Binder design against the DUF6415 family natural product biosynthesis protein from Actinomycetes

Target sequence: MRASTRLVLAEEEPEKLFEGAELEKLQETFREHLEALIPAVRDRAYVLPQRSADRTRALAGVAEAKNRLRLGNGDTDRVRGAVAVRLAWSVKNLCGHYERLAPR

Starting binder sequence: NEEEEEEEEVERLLLFAEAALMALASKTGGNPEFRKKVEKYFKYIQRVDDGGSSDFTLKDAKKFLRSIAKLYREFDKESQ

This is the structural model for those sequences.
Amino acid sequence: MRASTRLVLAEEEPEKLFEGAELEKLQETFREHLEALIPAVRDRAYVLPQRSADRTRALAGVAEAKNRLRLGNGDTDRVRGAVAVRLAWSVKNLCGHYERLAPR
Amino acid sequence: NEEEEEEEEVERLLLFAEAALMALASKTGGNPEFRKKVEKYFKYIQRVDDGGSSDFTLKDAKKFLRSIAKLYREFDKESQ
Repeated sequence: MRASTRLVLAEEEPEKLFEGAELEKLQETFREHLEALIPAVRDRAYVLPQRSADRTRALAGVAEAKNRLRLGNGDTDRVRGAVAVRLAWSVKNLCGHYERLAPR
Repeated sequence: NEEEEEEEEVERLLLFAEAALMALASKTGGNPEFRKKVEKYFKYIQRVDDGGSSDFTLKDAKKFLRSIAKLYREFDKESQ
């Protein structure tokens, strides 16, 4: 089974439970969170030694989040839901890094 | 197969529900009633994730997401 088909499976419930305008508001909220989290996580990661695995993983998450910020919003509610999920995943990931890297 | 596809959809719906909760958390400000509900739902997600092999079904995920959508719309009404 191909990954592209599974990317649209999430839309079946989000579009039934959320209107298209609500889906776009969610996307915008997540984009705003990512824009704030990217520098916040990056700054904490840079405090760690260059050999730190935590630093490497956090910076990889930052790079992924930057790539996902380039996603379009989508033409259908199905695609809008899928984009929202991808943005949300990056938000969750960066929040995890931010907390993991918190000063003791 | 259809069972694997259902499990993937459950994960996707839970991720979406968590995303909606994160959006609500950022917008509730100092309203303690909404913050308490949001916090309760976050704890529920943690228990589901910790369960790993729980009986959390597609029906459960849809019911949970429906609850989040209700809360999201309730917040929108009070914000206007």

All structures and effects on binding described here are computed predictions, not measurements.

Design 1 makes two edits to the starting binder, which is the reference until something improves on it: Ala19 to Phe in helix 1 and Ala69 to Asn in helix 3. Ala19 rests against target Phe30, and Ala69 against target Leu17 and Phe18. Against the target, the pair is a predicted regression from the reference. The variant cannot be placed reliably, so its contacts are unknown. A bulky ring may crowd the first site, or a polar amide may suit the hydrophobic second site poorly. Neither edit is kept.

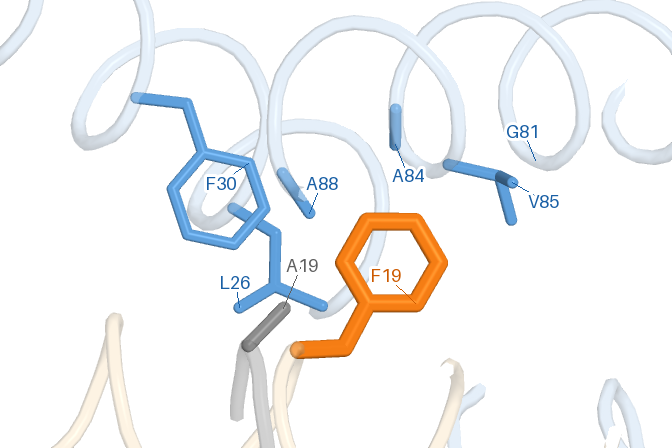
Ala19 to Phe near target Phe30, Val85 and Ala88, with the old side chain in gray, the new one in orange and target residues in blue. These views use one predicted model apiece and draw its polar contacts as dashes; only those that persist from model to model count as bonds in the text.

Design 2 changes Glu8 to Lys, reversing the charge of a helix 1 residue that has no consistent contact with the target. The binder bearing Lys8 is predicted to engage the target about as tightly as the reference does. Its modelled placement is uncertain, so this is only weak evidence that the charge here is unimportant. Glu8 stays.

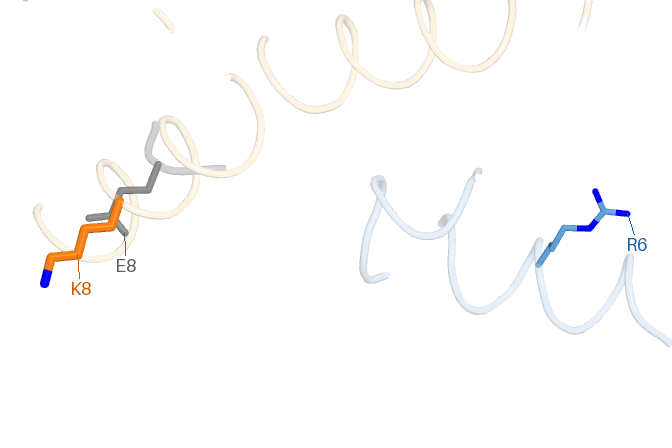
Glu8 to Lys, shown with target Arg6.

Design 3 changes Glu9 to Lys and Met22 to Arg, both in helix 1. Glu9 makes no lasting contact, while Met22 lies against target Val91. Set against the reference, the variant is predicted to bind tighter. Lys9 is also out of contact, and Arg22 only grazes target His33. Binder Leu15 trades target Val85 for Lys92, and binder Phe16 loses target Leu23. These contacts do not explain the gain, though a less negative binder may suit the many glutamates on this face of the target. Both edits enter the reference.

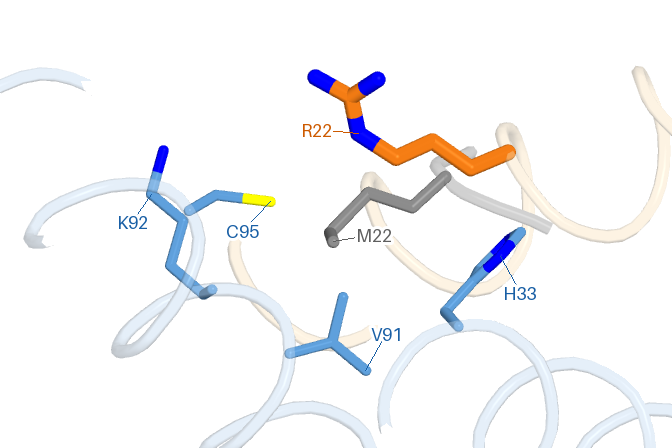
Met22 to Arg, shown with target His33, Val91, Lys92 and Cys95.

Design 4 changes Arg12 to Pro and Glu18 to Asp in helix 1. Arg12 touches target Glu11 and Trp89, and Glu18 forms a salt bridge with target Lys92. Compared with the reference, these edits are predicted to reduce affinity. No dependable complex emerges. Proline lacks the backbone NH needed for helical hydrogen bonding, and the shorter aspartate may fall short of the lysine, so either could be responsible. Both are dropped.

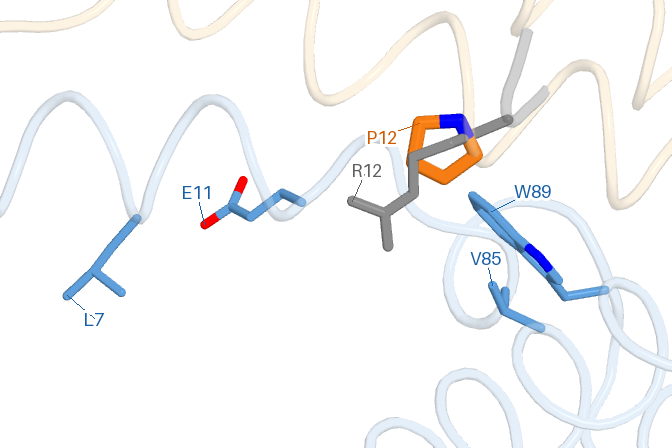
Arg12 to Pro, shown with target Leu7, Glu11, Val85 and Trp89.

Design 5 changes Leu15 to Met in helix 1, where the leucine contacts target Trp89 and Lys92. The edit is a predicted improvement on the reference. Met15 keeps both partners and adds target Ala88. Its neighbours gain contacts too: binder Phe16 with target Ala88, Ala19 with target Val91, and Ala20 with target Phe30. A like-charge approach between binder Asp76 and target Glu22 disappears. The flexible, unbranched methionine probably lets helix 1 settle closer. Met15 is carried forward.

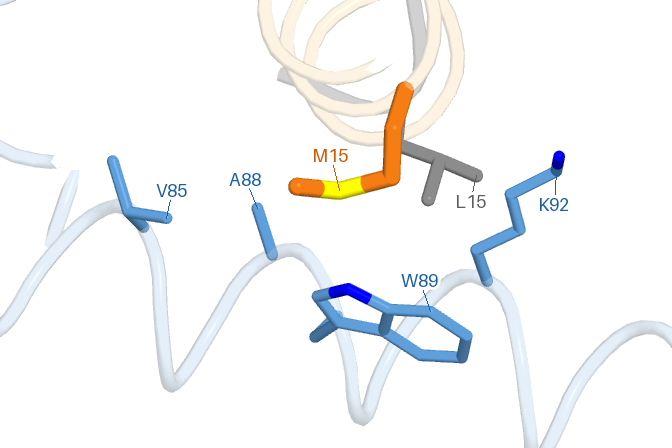
Leu15 to Met, shown with target Val85, Ala88, Trp89 and Lys92.

Design 6 changes Phe16 to Ile. This helix 1 ring sits among target Pro14, Phe18, Leu26, Phe30, Ala84, Val85 and Ala88. The binder bearing Ile16 is expected to engage the target far less tightly than the reference does. The prediction gives no trustworthy arrangement of the two chains. Isoleucine is hydrophobic too, but it is smaller and branches near the backbone, so it probably cannot fill the pocket as a flat aromatic ring does. Phe16 stays.

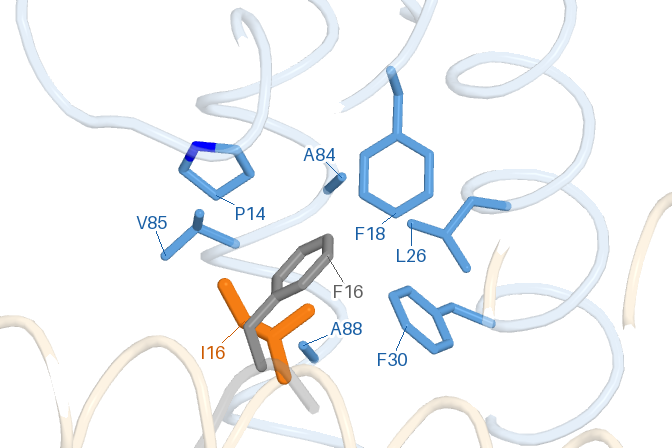
Phe16 to Ile, surrounded by target Pro14, Phe18, Leu26, Phe30, Ala84, Val85 and Ala88.

Design 7 changes Ala23 to His in helix 1, where the alanine meets target Thr29, Phe30 and His33. The variant is predicted to bind much more weakly than the reference. Its position on the target is unresolved. The likely reason is size, since a methyl group already reaches these target residues and an imidazole ring would need considerably more room. The edit is discarded.

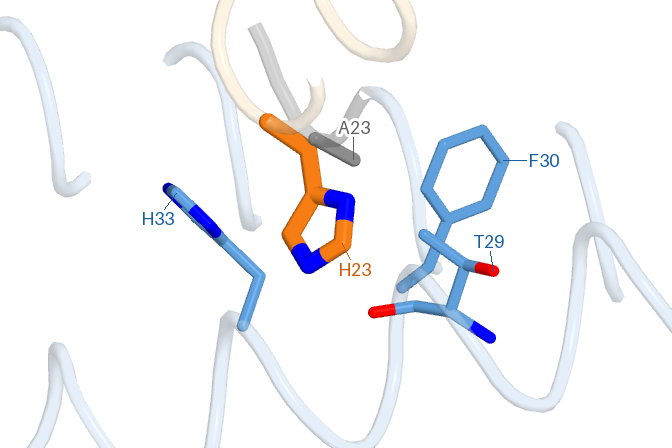
Ala23 to His, shown with target Thr29, Phe30 and His33.

Design 8 changes Ala20 to Ile in helix 1, where the alanine touches only target Phe30. Compared with the reference, the edit is predicted to enhance affinity greatly. Ile20 reaches target Phe18 and Leu26 as well as Phe30, apparently filling hydrophobic space that alanine leaves empty. Binder Arg12 and Leu13 gain target Pro14, and binder Glu11 gains target Trp89. Binder Ala23, Leu65 and Arg66 lose target Phe30, Phe18 and Leu17, respectively. Ile20 joins the reference.

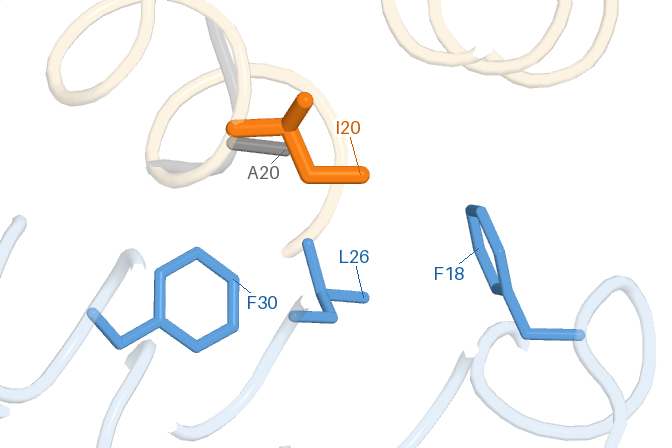
Ala20 to Ile, shown with target Phe18, Leu26 and Phe30.

Design 9 changes Ala19 to Leu in helix 1 and Arg73 to Lys in helix 3. Ala19 now fits against target Phe30, Ala88 and Val91. Arg73 hydrogen bonds to the backbone of target Leu17 and forms a salt bridge with target Glu22. The pair is a large predicted regression from the reference. The binder's placement is too uncertain to read contacts from. Leucine may overfill position 19, as phenylalanine may in design 1, but lysine also offers fewer hydrogen bond donors than arginine. Neither edit is tested alone, and neither is kept.

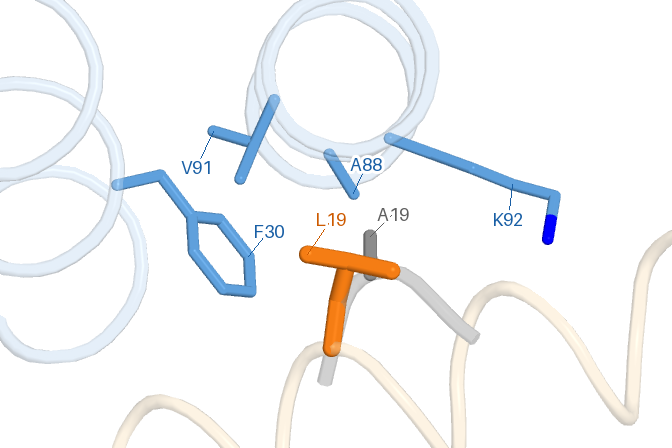
Ala19 to Leu, shown with target Phe30, Ala88, Val91 and Lys92.

Design 10 changes Lys62 to His in helix 3. The lysine lies along target Glu11 and Glu12 and pairs with the charge of Glu12. The binder bearing His62 is predicted to engage the target about as tightly as the reference does. His62 gives up the salt bridge, but touches target Glu11 and hydrogen bonds to its backbone. One polar contact with this loop and helix region seems able to replace another. The reference keeps Lys62.

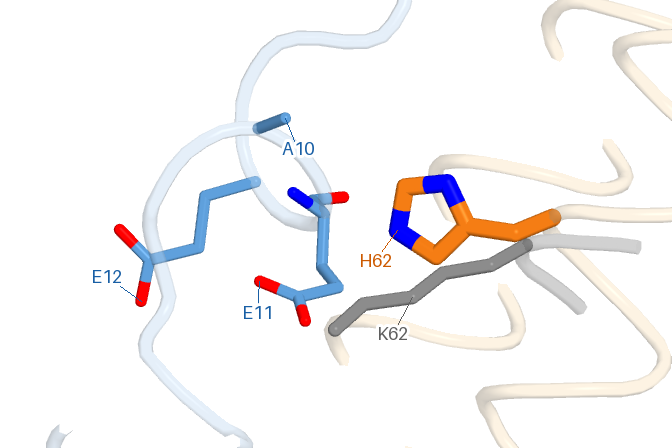
Lys62 to His, shown with target Ala10, Glu11 and Glu12.

Design 11 changes Tyr72 to Ala in helix 3. The tyrosine leans on target Leu26 and hydrogen bonds to target Thr29. Next to the reference, the variant is predicted to bind more weakly. Ala72 makes no sustained contact. Binder Lys9 switches from target Glu12 to a salt bridge with Glu13, and binder Leu65 gains target Phe18, while binder Glu11 and Arg12 lose target Trp89 and Pro14. Removing both the ring and its hydrogen bond probably accounts for the loss. Tyr72 stays.

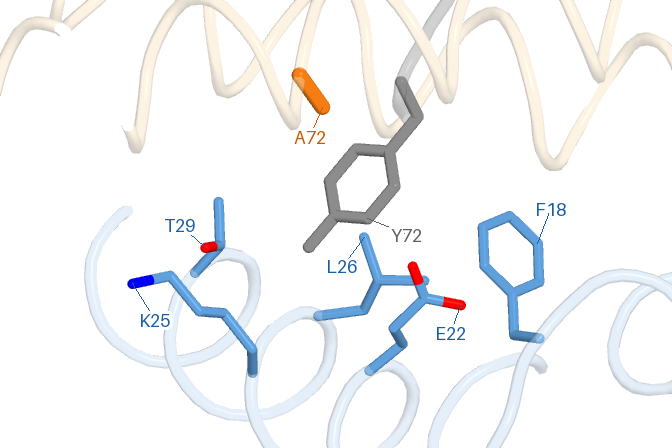
Tyr72 to Ala, shown with target Phe18, Glu22, Lys25, Leu26 and Thr29.

Design 12 changes Arg22 to Val in helix 1 and Ala69 to Gly in helix 3. In the current reference, Arg22 touches target Cys95 and forms a salt bridge with target Glu99, and Ala69 sits against target Phe18. Together the edits are predicted to reduce affinity sharply. Val22 contacts only target His33, Gly69 hardly reaches Phe18, and binder Phe16 loses target Glu15. The missing salt bridge, the missing methyl group and glycine's tendency to loosen helices could each contribute. Both edits are dropped.

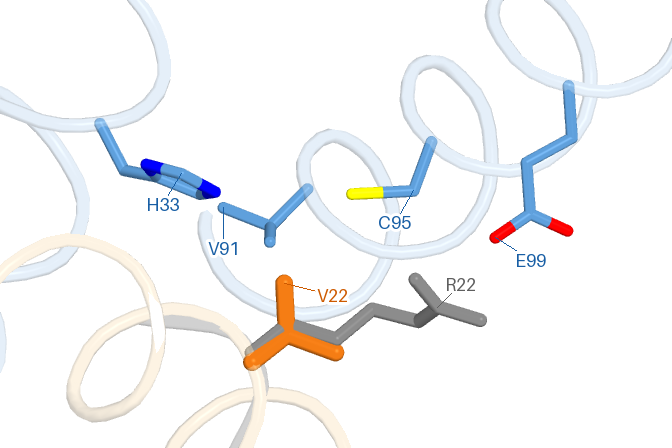
Arg22 to Val, shown with target His33, Val91, Cys95 and Glu99.

Design 13 changes Tyr72 to Leu, again replacing the residue that touches target Leu26 and hydrogen bonds to target Thr29. The result is a predicted regression from the reference. Leu72 keeps the Leu26 contact but not the hydrogen bond. Binder Leu65 gains target Phe18, while binder Glu11, Phe16 and Ile20 lose target Trp89, Glu15 and Phe18, respectively. Taken with the alanine variant, this suggests that hydrophobic contact alone is insufficient, and that tyrosine's ring, hydroxyl or both matter. Tyr72 is retained.

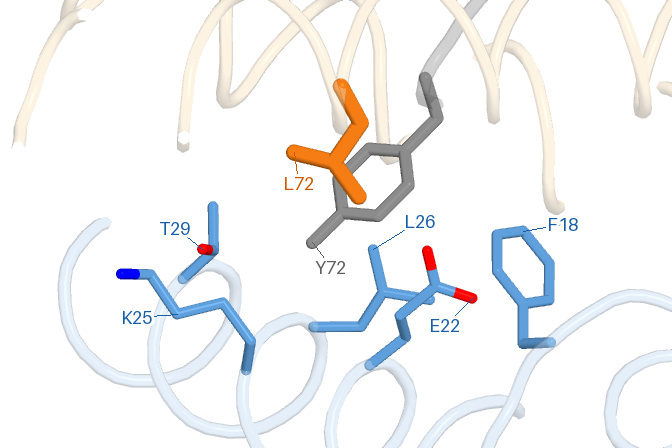
Tyr72 to Leu, shown with target Phe18, Glu22, Lys25, Leu26 and Thr29.

Design 14 changes Ala23 to Ser in helix 1, where the alanine now touches only target His33. The binder bearing Ser23 is predicted to engage the target more tightly than the reference does. Ser23 keeps that contact and adds a hydrogen bond to His33. Binder Ser26 also reaches His33, and binder Tyr72 fits more closely against target Thr29. Serine seems to supply a polar partner without the bulk of the histidine in design 7. Ser23 is carried forward.

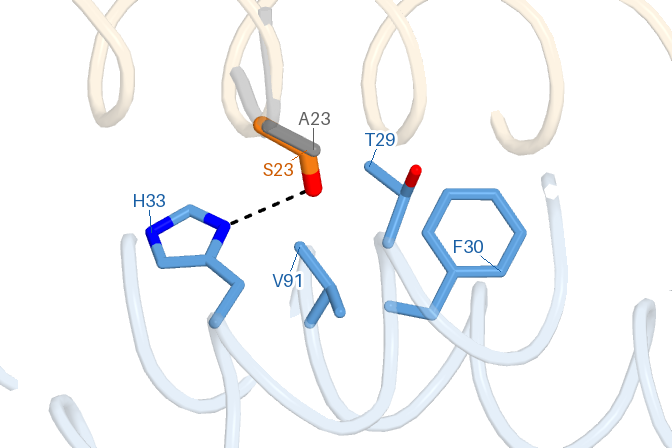
Ala23 to Ser, shown with target Thr29, Phe30, His33 and Val91.

Design 15 changes Leu13 to Phe in helix 1 and Leu65 to Thr in helix 3. Both leucines touch target Pro14, and Leu65 also touches target Leu17. Against the reference, the variant is predicted to bind tighter. Phe13 spreads over target Glu12, Glu13 and Pro14, while Thr65 keeps only Leu17. Binder Arg66 gains target Leu17 and binder Tyr72 gains target Phe18, though binder Lys9 no longer lies against target Glu12. The ring may cover this stretch better while threonine makes room, but their effects cannot be separated. Both edits enter the reference.

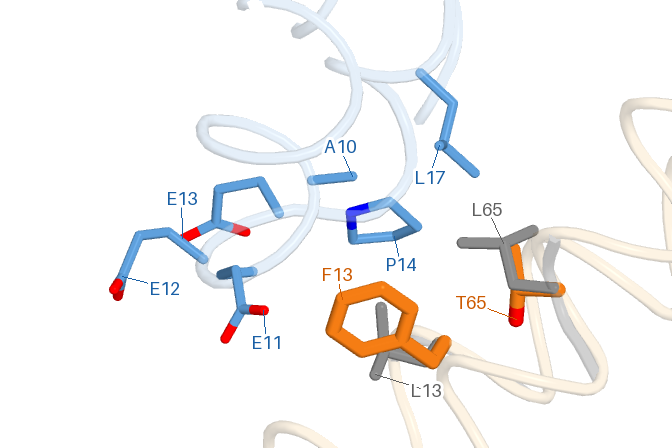
Leu13 to Phe and Leu65 to Thr, shown with target Ala10 through Pro14 and Leu17.

Design 16 changes Lys77 to Glu at a helix 3 position with no persistent target contact. Compared with the reference, the edit is predicted to leave affinity about the same. Glu77 also stays clear of the target, which probably explains why the reversed charge matters so little. It is not adopted.

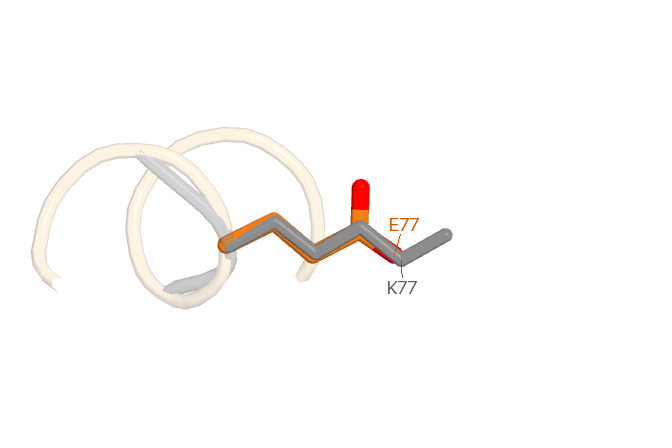
Lys77 to Glu, with no target residue close enough to be drawn.

Design 17 changes Glu7 to Lys early in helix 1, where the glutamate has no regular partner on the target. The prediction is essentially no change from the reference. Lys7 finds no partner either, although binder Asp76 picks up a contact with target Lys25. Adding positive charge away from the interface does not appear to help by itself. Glu7 stays.

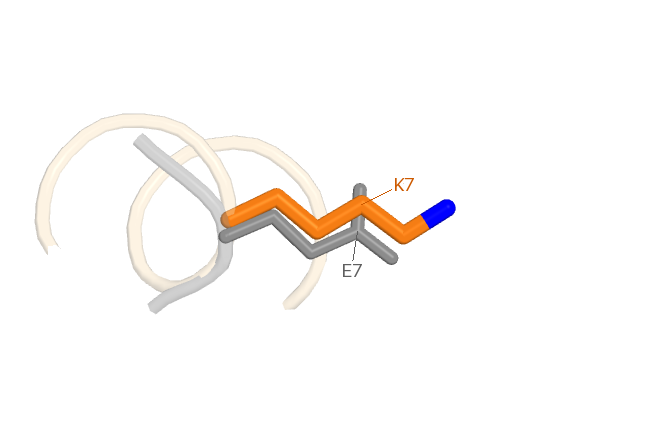
Glu7 to Lys, with no target residue close enough to be drawn.

Design 18 changes Ala61 to Arg in helix 3, where the alanine is not in stable contact with the target. The binder bearing Arg61 is predicted to engage the target far less tightly than the reference does. Arg61 does not engage the target either, so the contacts leave the loss unexplained. The long, charged side chain might disturb the binder's own fold. The edit is discarded.

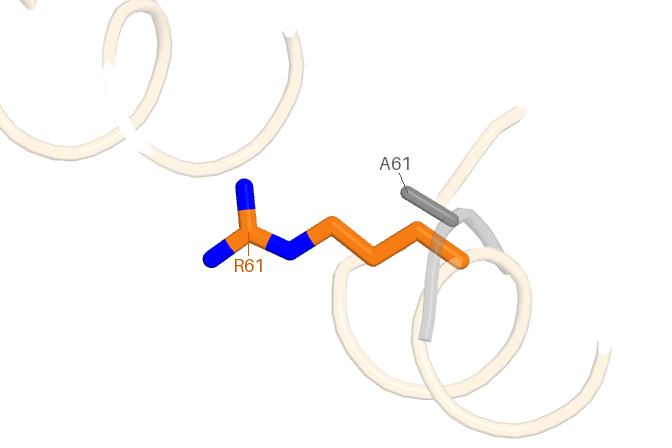
Ala61 to Arg, with no target residue close enough to be drawn.

The best binder overall is design 15, which has a confidently modelled interface and is predicted to bind far better than the starting binder. It carries Glu9 to Lys, Leu13 to Phe, Leu15 to Met, Ala20 to Ile, Met22 to Arg, Ala23 to Ser and Leu65 to Thr.

Final binder sequence: NEEEEEEEKVERFLMFAEAILRSLASKTGGNPEFRKKVEKYFKYIQRVDDGGSSDFTLKDAKKFTRSIAKLYREFDKESQ

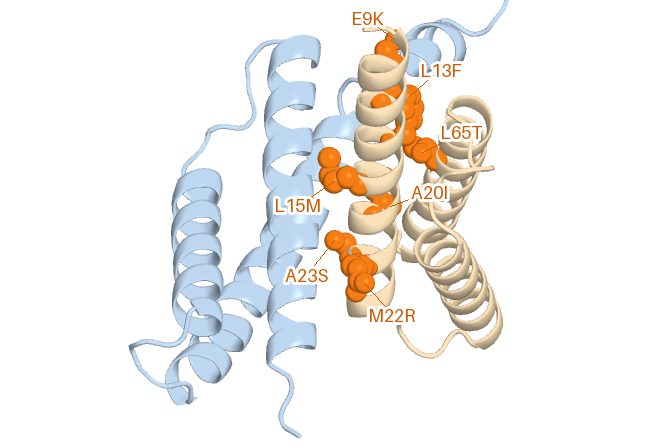
The whole final complex, with the target in pale blue, the binder in pale orange and side chains that differ from the start as orange spheres.

The predictions favor a binder whose helix 1 fills the hydrophobic surface around target Phe18, Leu26, Phe30 and Ala88. That means an aromatic ring at binder position 16, a larger aliphatic residue such as isoleucine at 20, and a flexible methionine at 15 beside target Trp89. Position 23 does best with a small hydrogen bonding residue facing target His33. On helix 3, tyrosine at 72 is preferred, combining contact with target Phe18 and Leu26 with a hydrogen bond to target Thr29.

Support for other positions comes only from paired edits. It points to alanine at binder positions 19 and 69, Phe13 together with Thr65 by the target's Glu12 to Leu17 stretch, and arginines at 22 and 73 to pair with target Glu99 and Glu22. Charge appears to matter little at binder positions 7 and 77, and position 62 accepts lysine or histidine. The predictions argue against isoleucine at 16, a bulky ring at 23, alanine or leucine at 72 and arginine at 61, and more tentatively against enlarging position 19 or putting proline or glycine into the contacting helices.